Biochemist: The target is a DUF1905 domain-containing protein from Actinomycetes. Its site spans strands and loops bearing aromatic residues, prolines and charged side chains.

Target: MPFHATLVRRPGPGGWVFAPVPGSHAPEVAGPFGRVPVTATVDGHTWATSVWRDREAGWLLPVPARVRRGKDDGDTVIAEVAVDPGRL

Starting antibody Fv, numbered sequentially along each chain: VH: EVQLVQSGAEVKKPGSSVKVSCKASGGTDSEHYISWVRQAPGQGLEWMGGILSIMGNANYAQKFQGRVTITADESTSTAYMELSSLRSEDTAVYYCARSKGNSWTLDIWGQGTLVTVSS VL: NFMLTQPHSVSESPGKTVTISCTRSSGSFGSIGVYWYQQRPGSAPTTVIYRKNNRKSGVPDRFSGSIDSSSNSASLTISGLKTEDEADYYCQSGDSSDFVAVFGGGTKLTVL

The two are predicted to dock like this:
Amino acid sequence: MPFHATLVRRPGPGGWVFAPVPGSHAPEVAGPFGRVPVTATVDGHTWATSVWRDREAGWLLPVPARVRRGKDDGDTVIAEVAVDPGRL
Amino acid sequence: EVQLVQSGAEVKKPGSSVKVSCKASGGTDSEHYISWVRQAPGQGLEWMGGILSIMGNANYAQKFQGRVTITADESTSTAYMELSSLRSEDTAVYYCARSKGNSWTLDIWGQGTLVTVSS
Amino acid sequence: NFMLTQPHSVSESPGKTVTISCTRSSGSFGSIGVYWYQQRPGSAPTTVIYRKNNRKSGVPDRFSGSIDSSSNSASLTISGLKTEDEADYYCQSGDSSDFVAVFGGGTKLTVL
């Protein structure tokens, strides 16, 4: 269930880069404060993280600098997310 | 072990603003959520809003929308709450509290910051 | 947008059982559940019950929680009351659409 995403840098303190998650690939129900724990894969790199439901932007996957390897806002990645039931 | 340490007590005049800080020490979890909760003297707990530091935008209780601004500085592990247009009824102890993992629970609380609004 | 309503105060004798209610005005507790906090004078709140009936580590098993979906109400039950249980108790729940938390008005428990 991989999907293509165009990375977006969020403004404000912390300024992280996110991969938007299409609704068809996102969790059905948001957890507390909009969080759902996932195992994510981006461009072949797999790690434990969460996806976050933003009321305006939809579901977002934070992509650390160590994972995106120079890609930034506007660049395309291949991503996959799987809900981590052991961390629910 | 994680501790939340807040800035000291403040005395403010009506119409001014206050900015309270909340520094996390003893651990780092970039996926933590920080809430701000206030308690007026002799009154109950009131959730004001919260922030996930890595996203940089906050959620606010409707009552405080437009007067409160919650921010975070991930590099210093510090969250901030700024309340503007202060009135005497804003006199309260202001707490920060952390939620960890997939939980609505506020499981670690700061020591509280008394803000007194008087002329 | 919802409110949580608690009785202002409850009292009971040592060794007896007390129940503190928390009624949700709209929407359901559902999978979000209810969270209970104890606050003693001069101290920050501490967690007692999370989600519905899960006790925080170190909380005695005489503390229990429940949710009645038909009345949209939650309860904190304390059996075998001790004088050390005298405190303020707050319920809390969340709103998954707005990602906000809401506290009840609080209940002062007096152990006579």

How are substitutions judged?

Structural biologist: Each mutant is compared with the baseline, the best design so far. All structures and outcomes are computed, and none is confirmed by experiment.

Biochemist: What does VH p.Tyr33Ile do?

Structural biologist: The tyrosine rests against target Phe33. Predicted binding is essentially unchanged, so the baseline stays. Isoleucine keeps that contact, suggesting that an aliphatic side chain can stand in for the ring.

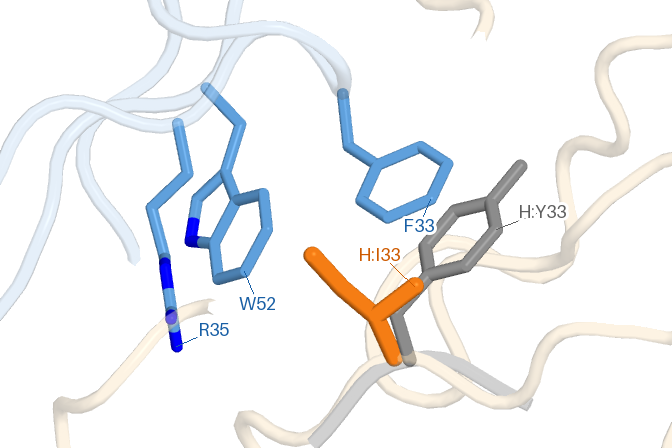
VH p.Tyr33Ile, with the old side chain gray, the new one orange, and target Phe33, Arg35 and Trp52 blue. Dashes in these pictures mark polar contacts in a single prediction; the text goes by what most predictions agree on, which may be fewer bonds.

Biochemist: And VH p.Gly101Asp?

Structural biologist: This CDR-H3 glycine hydrogen-bonds through its backbone to target Arg35. The substitution is a predicted gain and joins the baseline. Aspartate has no lasting target contact, while VH Glu31 gains a hydrogen bond to the target Ser50 backbone and VH Glu74 loses one to target Trp16. The benefit may be indirect, perhaps through a less flexible loop.

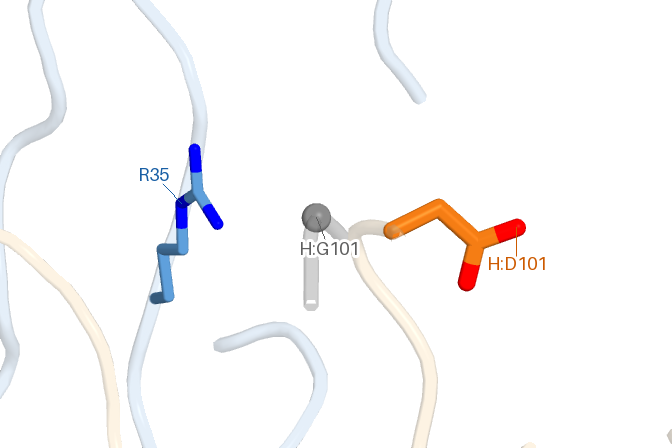
VH p.Gly101Asp with target Arg35.

Biochemist: What about VH p.Ser30Met with VH p.Ser103Tyr?

Structural biologist: VH Ser30 lies against target Trp16, and VH Ser103 grazes target Pro32 and Phe33. Predicted binding is far weaker, so both serines stay. No reliable binding arrangement emerges. The larger side chains may crowd the interface, but neither can be singled out.

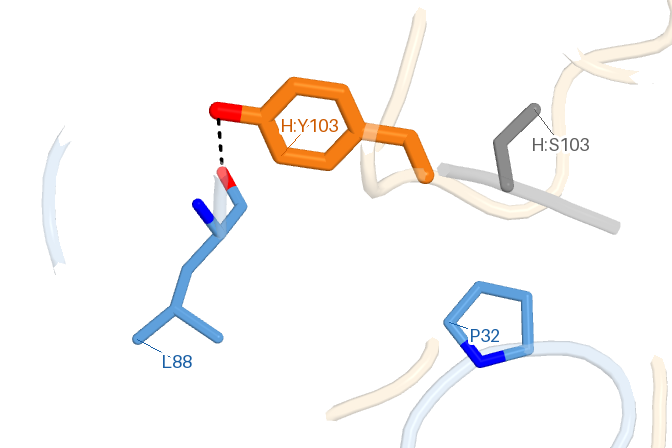
VH p.Ser103Tyr with target Pro32 and Leu88.

Biochemist: How does VH p.Asn102Leu fare?

Structural biologist: The asparagine contacts target Pro32 and Pro37. Leucine is expected to hurt and is dropped. The antibody shifts, and the backbones of VH Leu102 and Ser103 hydrogen-bond to target Arg35. Leucine misses both prolines, so extra hydrophobicity apparently buys no better packing.

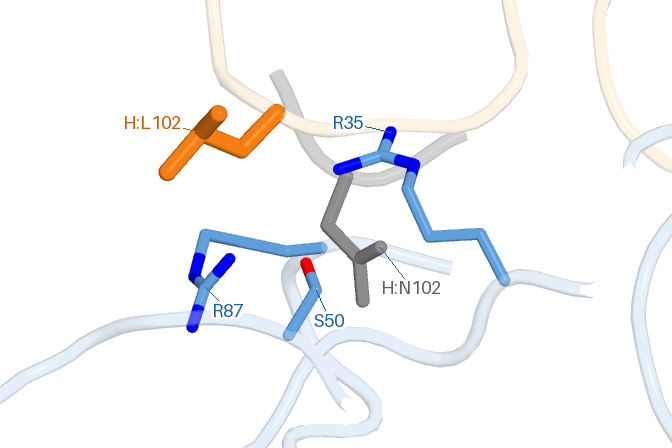
VH p.Asn102Leu with target Arg35, Ser50 and Arg87, the old binder superimposed on the new pose.

Biochemist: And VH p.Glu31Val?

Structural biologist: The glutamate hydrogen-bonds to target Thr49 and the Ser50 backbone. This mutant is less likely to bind, by the model, so glutamate stays. The antibody's placement is uncertain, but valine's side chain cannot form those bonds, which may explain the loss.

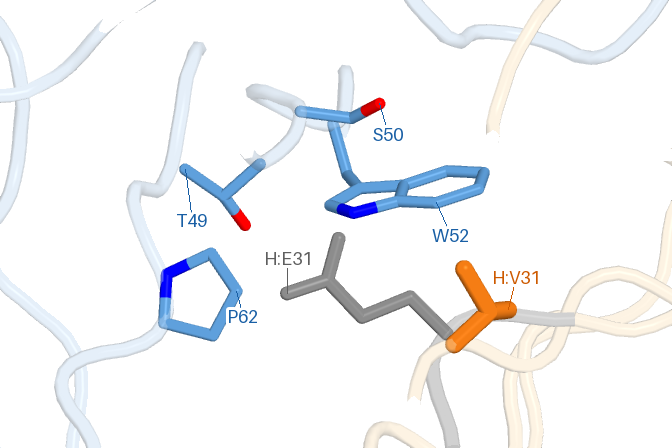
VH p.Glu31Val with target Thr49, Ser50, Trp52 and Pro62.

Biochemist: What happens with VH p.Asn102Ile plus VL p.Phe99Asn?

Structural biologist: VH Asn102 meets target Pro32 and Pro37, while VL Phe99 lies against target Phe33, Gly34, Arg53 and Arg55. The pair is a predicted loss and is discarded. The modelled complex is too uncertain to read contacts from, and either substitution could be responsible.

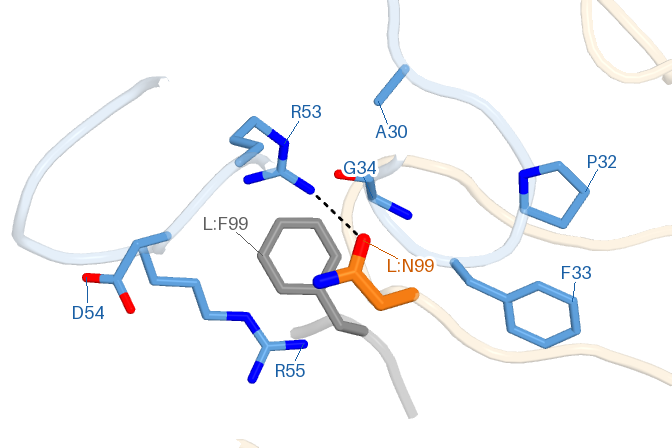
VL p.Phe99Asn with target Phe33, Gly34, Arg53 and Arg55.

Biochemist: And VH p.Ile54Leu with VH p.Met55Ile?

Structural biologist: In CDR-H2, Ile54 touches target Trp16, Phe18 and Pro62, and Met55 touches target Phe18, Trp52 and Asp54. Predicted binding is about the same, and the baseline holds. With the antibody repositioned, VH Leu54 meets target Trp16 and Pro62, adding a backbone hydrogen bond to Trp16, while VH Ile55 meets target Phe18, Trp52 and Pro62. Together they seem to cover this hydrophobic patch comparably.

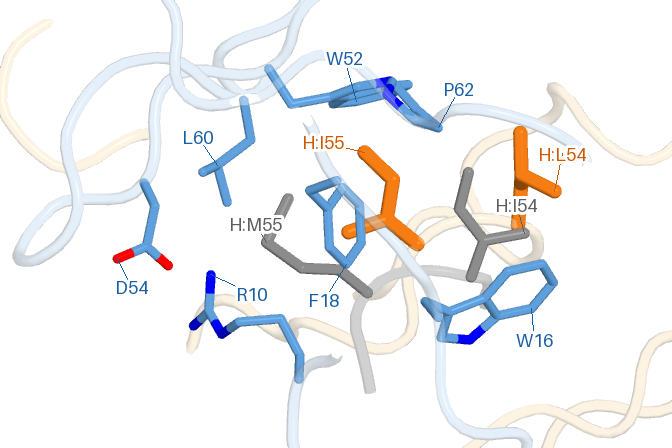
VH p.Ile54Leu and p.Met55Ile with target Trp16, Phe18, Trp52 and Pro62.

Biochemist: What does VH p.Ser35Tyr do?

Structural biologist: The serine only brushes target Phe33. Predicted binding is reduced, so serine remains. Tyrosine packs against target Phe33 and hydrogen-bonds to Arg35, but the antibody moves, and VH Asn102 loses target Pro32 and Pro37. Accommodating the ring may cost more than its contacts return.

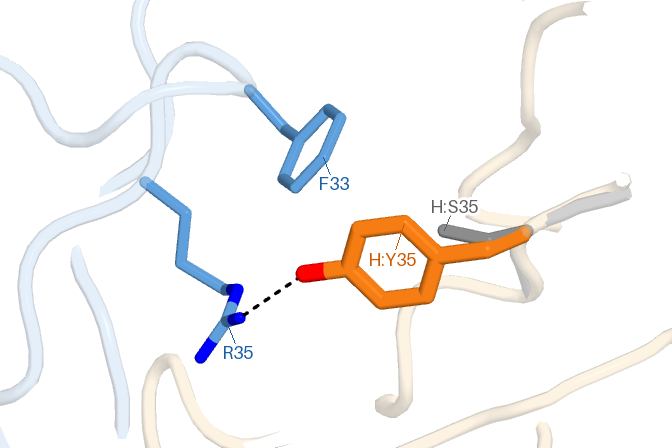
VH p.Ser35Tyr with target Phe33 and Arg35, the old binder superimposed on the new pose.

Biochemist: And VH p.Tyr33Asn?

Structural biologist: This tyrosine sits against target Phe33. Asparagine is expected to hurt and is not kept. No dependable pose is predicted. Since isoleucine is tolerated, the position probably needs a sizeable nonpolar surface, which asparagine lacks.

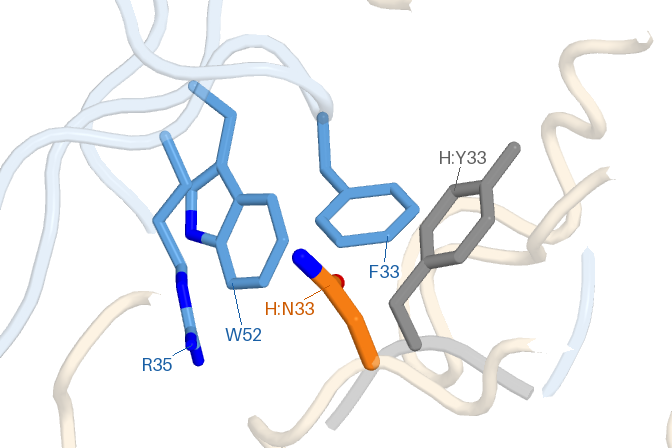
VH p.Tyr33Asn with target Phe33, Arg35 and Trp52.

Biochemist: How about VH p.Ser35Arg with VH p.Gly56Arg?

Structural biologist: The old residues make glancing contacts, serine with target Phe33 and glycine with target Pro13. Predicted binding is weaker, and neither is retained. VH Arg35 meets target Phe33, and VH Arg56 hydrogen-bonds to the target backbone at Pro11 and Pro13. However, the antibody shifts, VH Glu31 loses its hydrogen bonds, and VH Trp47 leaves target Phe33. Added bulk at either position may displace existing contacts.

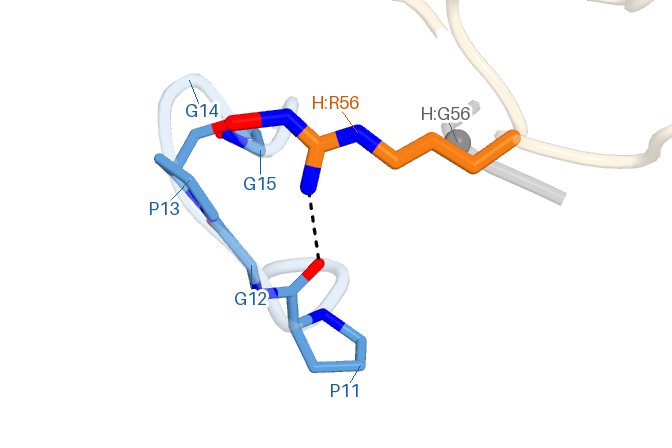
VH p.Gly56Arg with the target loop from Pro11 to Gly15.

Biochemist: And VL p.Phe29Ile?

Structural biologist: This CDR-L1 phenylalanine has no persistent target contact. Predicted binding is improved, and the mutant becomes the baseline. Isoleucine has no such contact either. Elsewhere, the backbones of VH Asp101 and Asn102 gain hydrogen bonds to target Arg35, and VH Asn102 packs against that arginine instead of the prolines. The effect looks indirect, and the contacts do not reveal its cause.

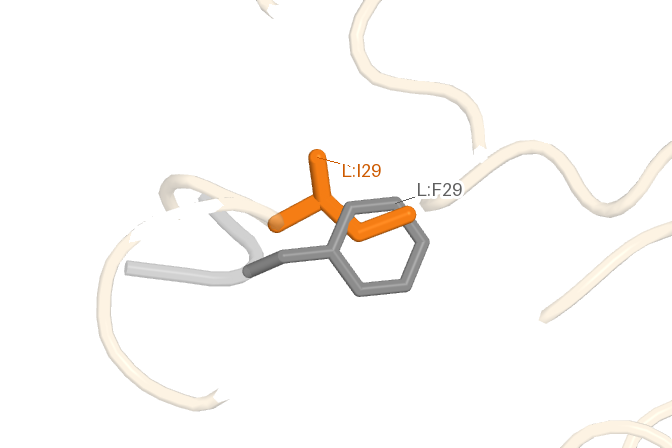
VL p.Phe29Ile, the old binder superimposed on the new pose, with no target residue near enough to draw.

Biochemist: What about VL p.Phe99Asn alone?

Structural biologist: The ring spans target Phe33, Gly34, Arg53 and Arg55. Replacing it is a predicted loss, so it stays. Asparagine still touches target Phe33 and hydrogen-bonds to the Gly34 backbone, but misses both arginines, and VL Asp98 loses its backbone bond to target Arg55. A broad aromatic face probably fits this surface better.

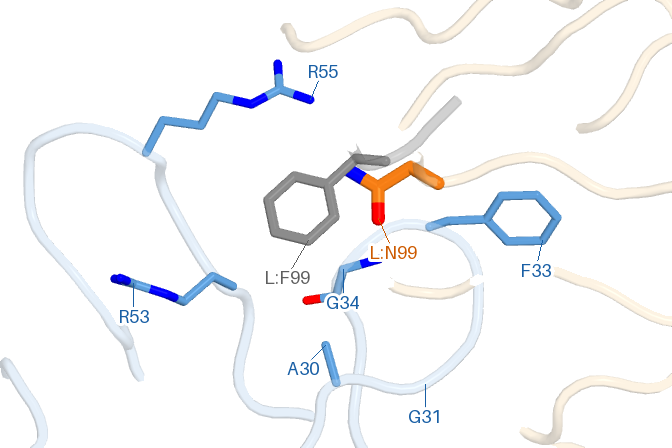
VL p.Phe99Asn with target Phe33, Gly34, Arg53 and Arg55.

Biochemist: And VH p.Ile54Leu alone?

Structural biologist: Isoleucine contacts target Trp16, Phe18 and Pro62. By the model, this mutant is less likely to bind, and it is set aside. Leucine keeps those partners, but the antibody shifts, breaking hydrogen bonds from VH Glu31 to target Thr49 and from VH Asp101 to target Arg35. Since leucine is tolerated alongside VH Ile55 on an earlier baseline, its fit may depend on its surroundings.

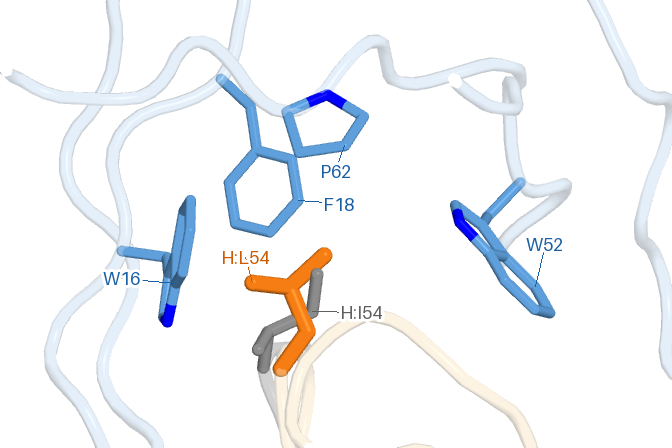
VH p.Ile54Leu with target Trp16, Phe18, Trp52 and Pro62.

Biochemist: What does VH p.Met55Leu with VL p.Phe99Asn do?

Structural biologist: The methionine touches target Phe18, Trp52 and Asp54, and its backbone hydrogen-bonds to target Arg10. The phenylalanine covers target Phe33, Gly34, Arg53 and Arg55. This is a large predicted loss, so the baseline stands. In an altered pose, VH Leu55 contacts target Arg10, Phe18 and Trp52, while VL Asn99 keeps only target Gly34. Losing the ring probably contributes, but leucine's share is not isolated.

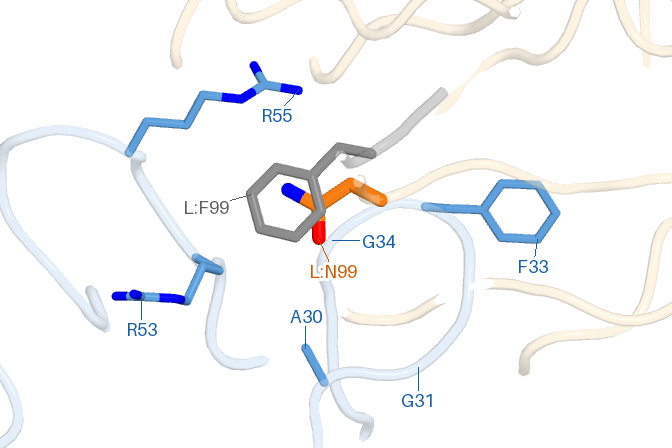
VL p.Phe99Asn with target Phe33, Gly34, Arg53 and Arg55.

Biochemist: And VH p.Asn57Lys with VH p.Ala58Ile?

Structural biologist: The asparagine hydrogen-bonds to target Arg10 and Asp54, and the alanine skims target Arg55. Predicted binding is stronger, and both enter the baseline. Lysine forms a salt bridge with target Asp54, while isoleucine has no stable target contact. The antibody resettles: VH Ile54 trades target Phe18 for Trp52, VH Glu74 reaches target Pro13 and Gly14, and VH Glu31 loses its bond to target Thr49. Charge pairing plausibly helps, but neither substitution can take the credit alone.

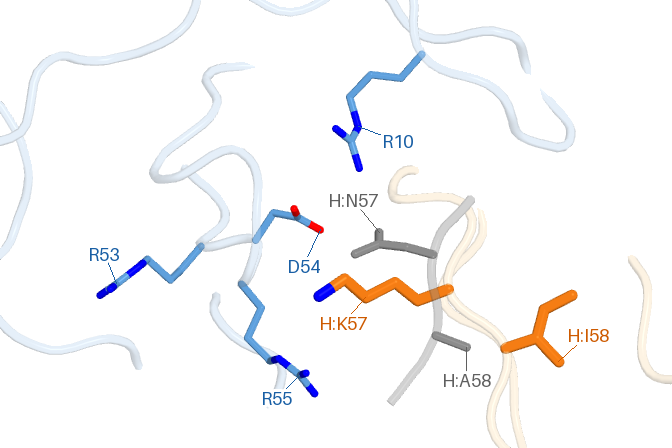
VH p.Asn57Lys and p.Ala58Ile with target Arg10, Arg53, Asp54 and Arg55.

Biochemist: Which design is best overall?

Structural biologist: The one carrying VH p.Asn57Lys, p.Ala58Ile and p.Gly101Asp, plus VL p.Phe29Ile. Its predicted binding is far stronger than the starting antibody's, with moderate confidence in the modelled interface.

Its sequence: VH: EVQLVQSGAEVKKPGSSVKVSCKASGGTDSEHYISWVRQAPGQGLEWMGGILSIMGKINYAQKFQGRVTITADESTSTAYMELSSLRSEDTAVYYCARSKDNSWTLDIWGQGTLVTVSS VL: NFMLTQPHSVSESPGKTVTISCTRSSGSIGSIGVYWYQQRPGSAPTTVIYRKNNRKSGVPDRFSGSIDSSSNSASLTISGLKTEDEADYYCQSGDSSDFVAVFGGGTKLTVL

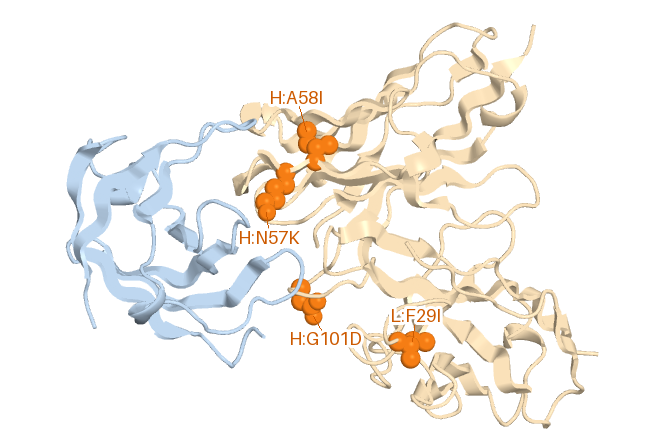
The whole final complex, with the target pale blue, the binder pale orange and side chains that differ from the start as orange spheres.

Biochemist: What does this target want from a binder?

Structural biologist: The predictions favor nonpolar cover over two patches. Target Phe33 takes VH Trp104, the ring of VL Phe99, and tyrosine or isoleucine at VH position 33. The patch around target Trp16, Phe18, Trp52 and Pro62 takes VH Leu52, Ile54 and Met55, where shape appears to matter as well as hydrophobicity.

Around these, the favored design pairs VH Lys57 with target Asp54, VL Asp98 with target Arg55, and VH Glu74 with target Trp16, and sets VH Asn102 against target Arg35 and Pro37. VH Asp101 and VL Ile29 seem to help indirectly.

The predictions disfavor asparagine at VH position 33 or VL position 99, aliphatic replacements for VH Glu31 or Asn102, bulk at VH Ser35, and enlarging VH Ser30 and Ser103 together.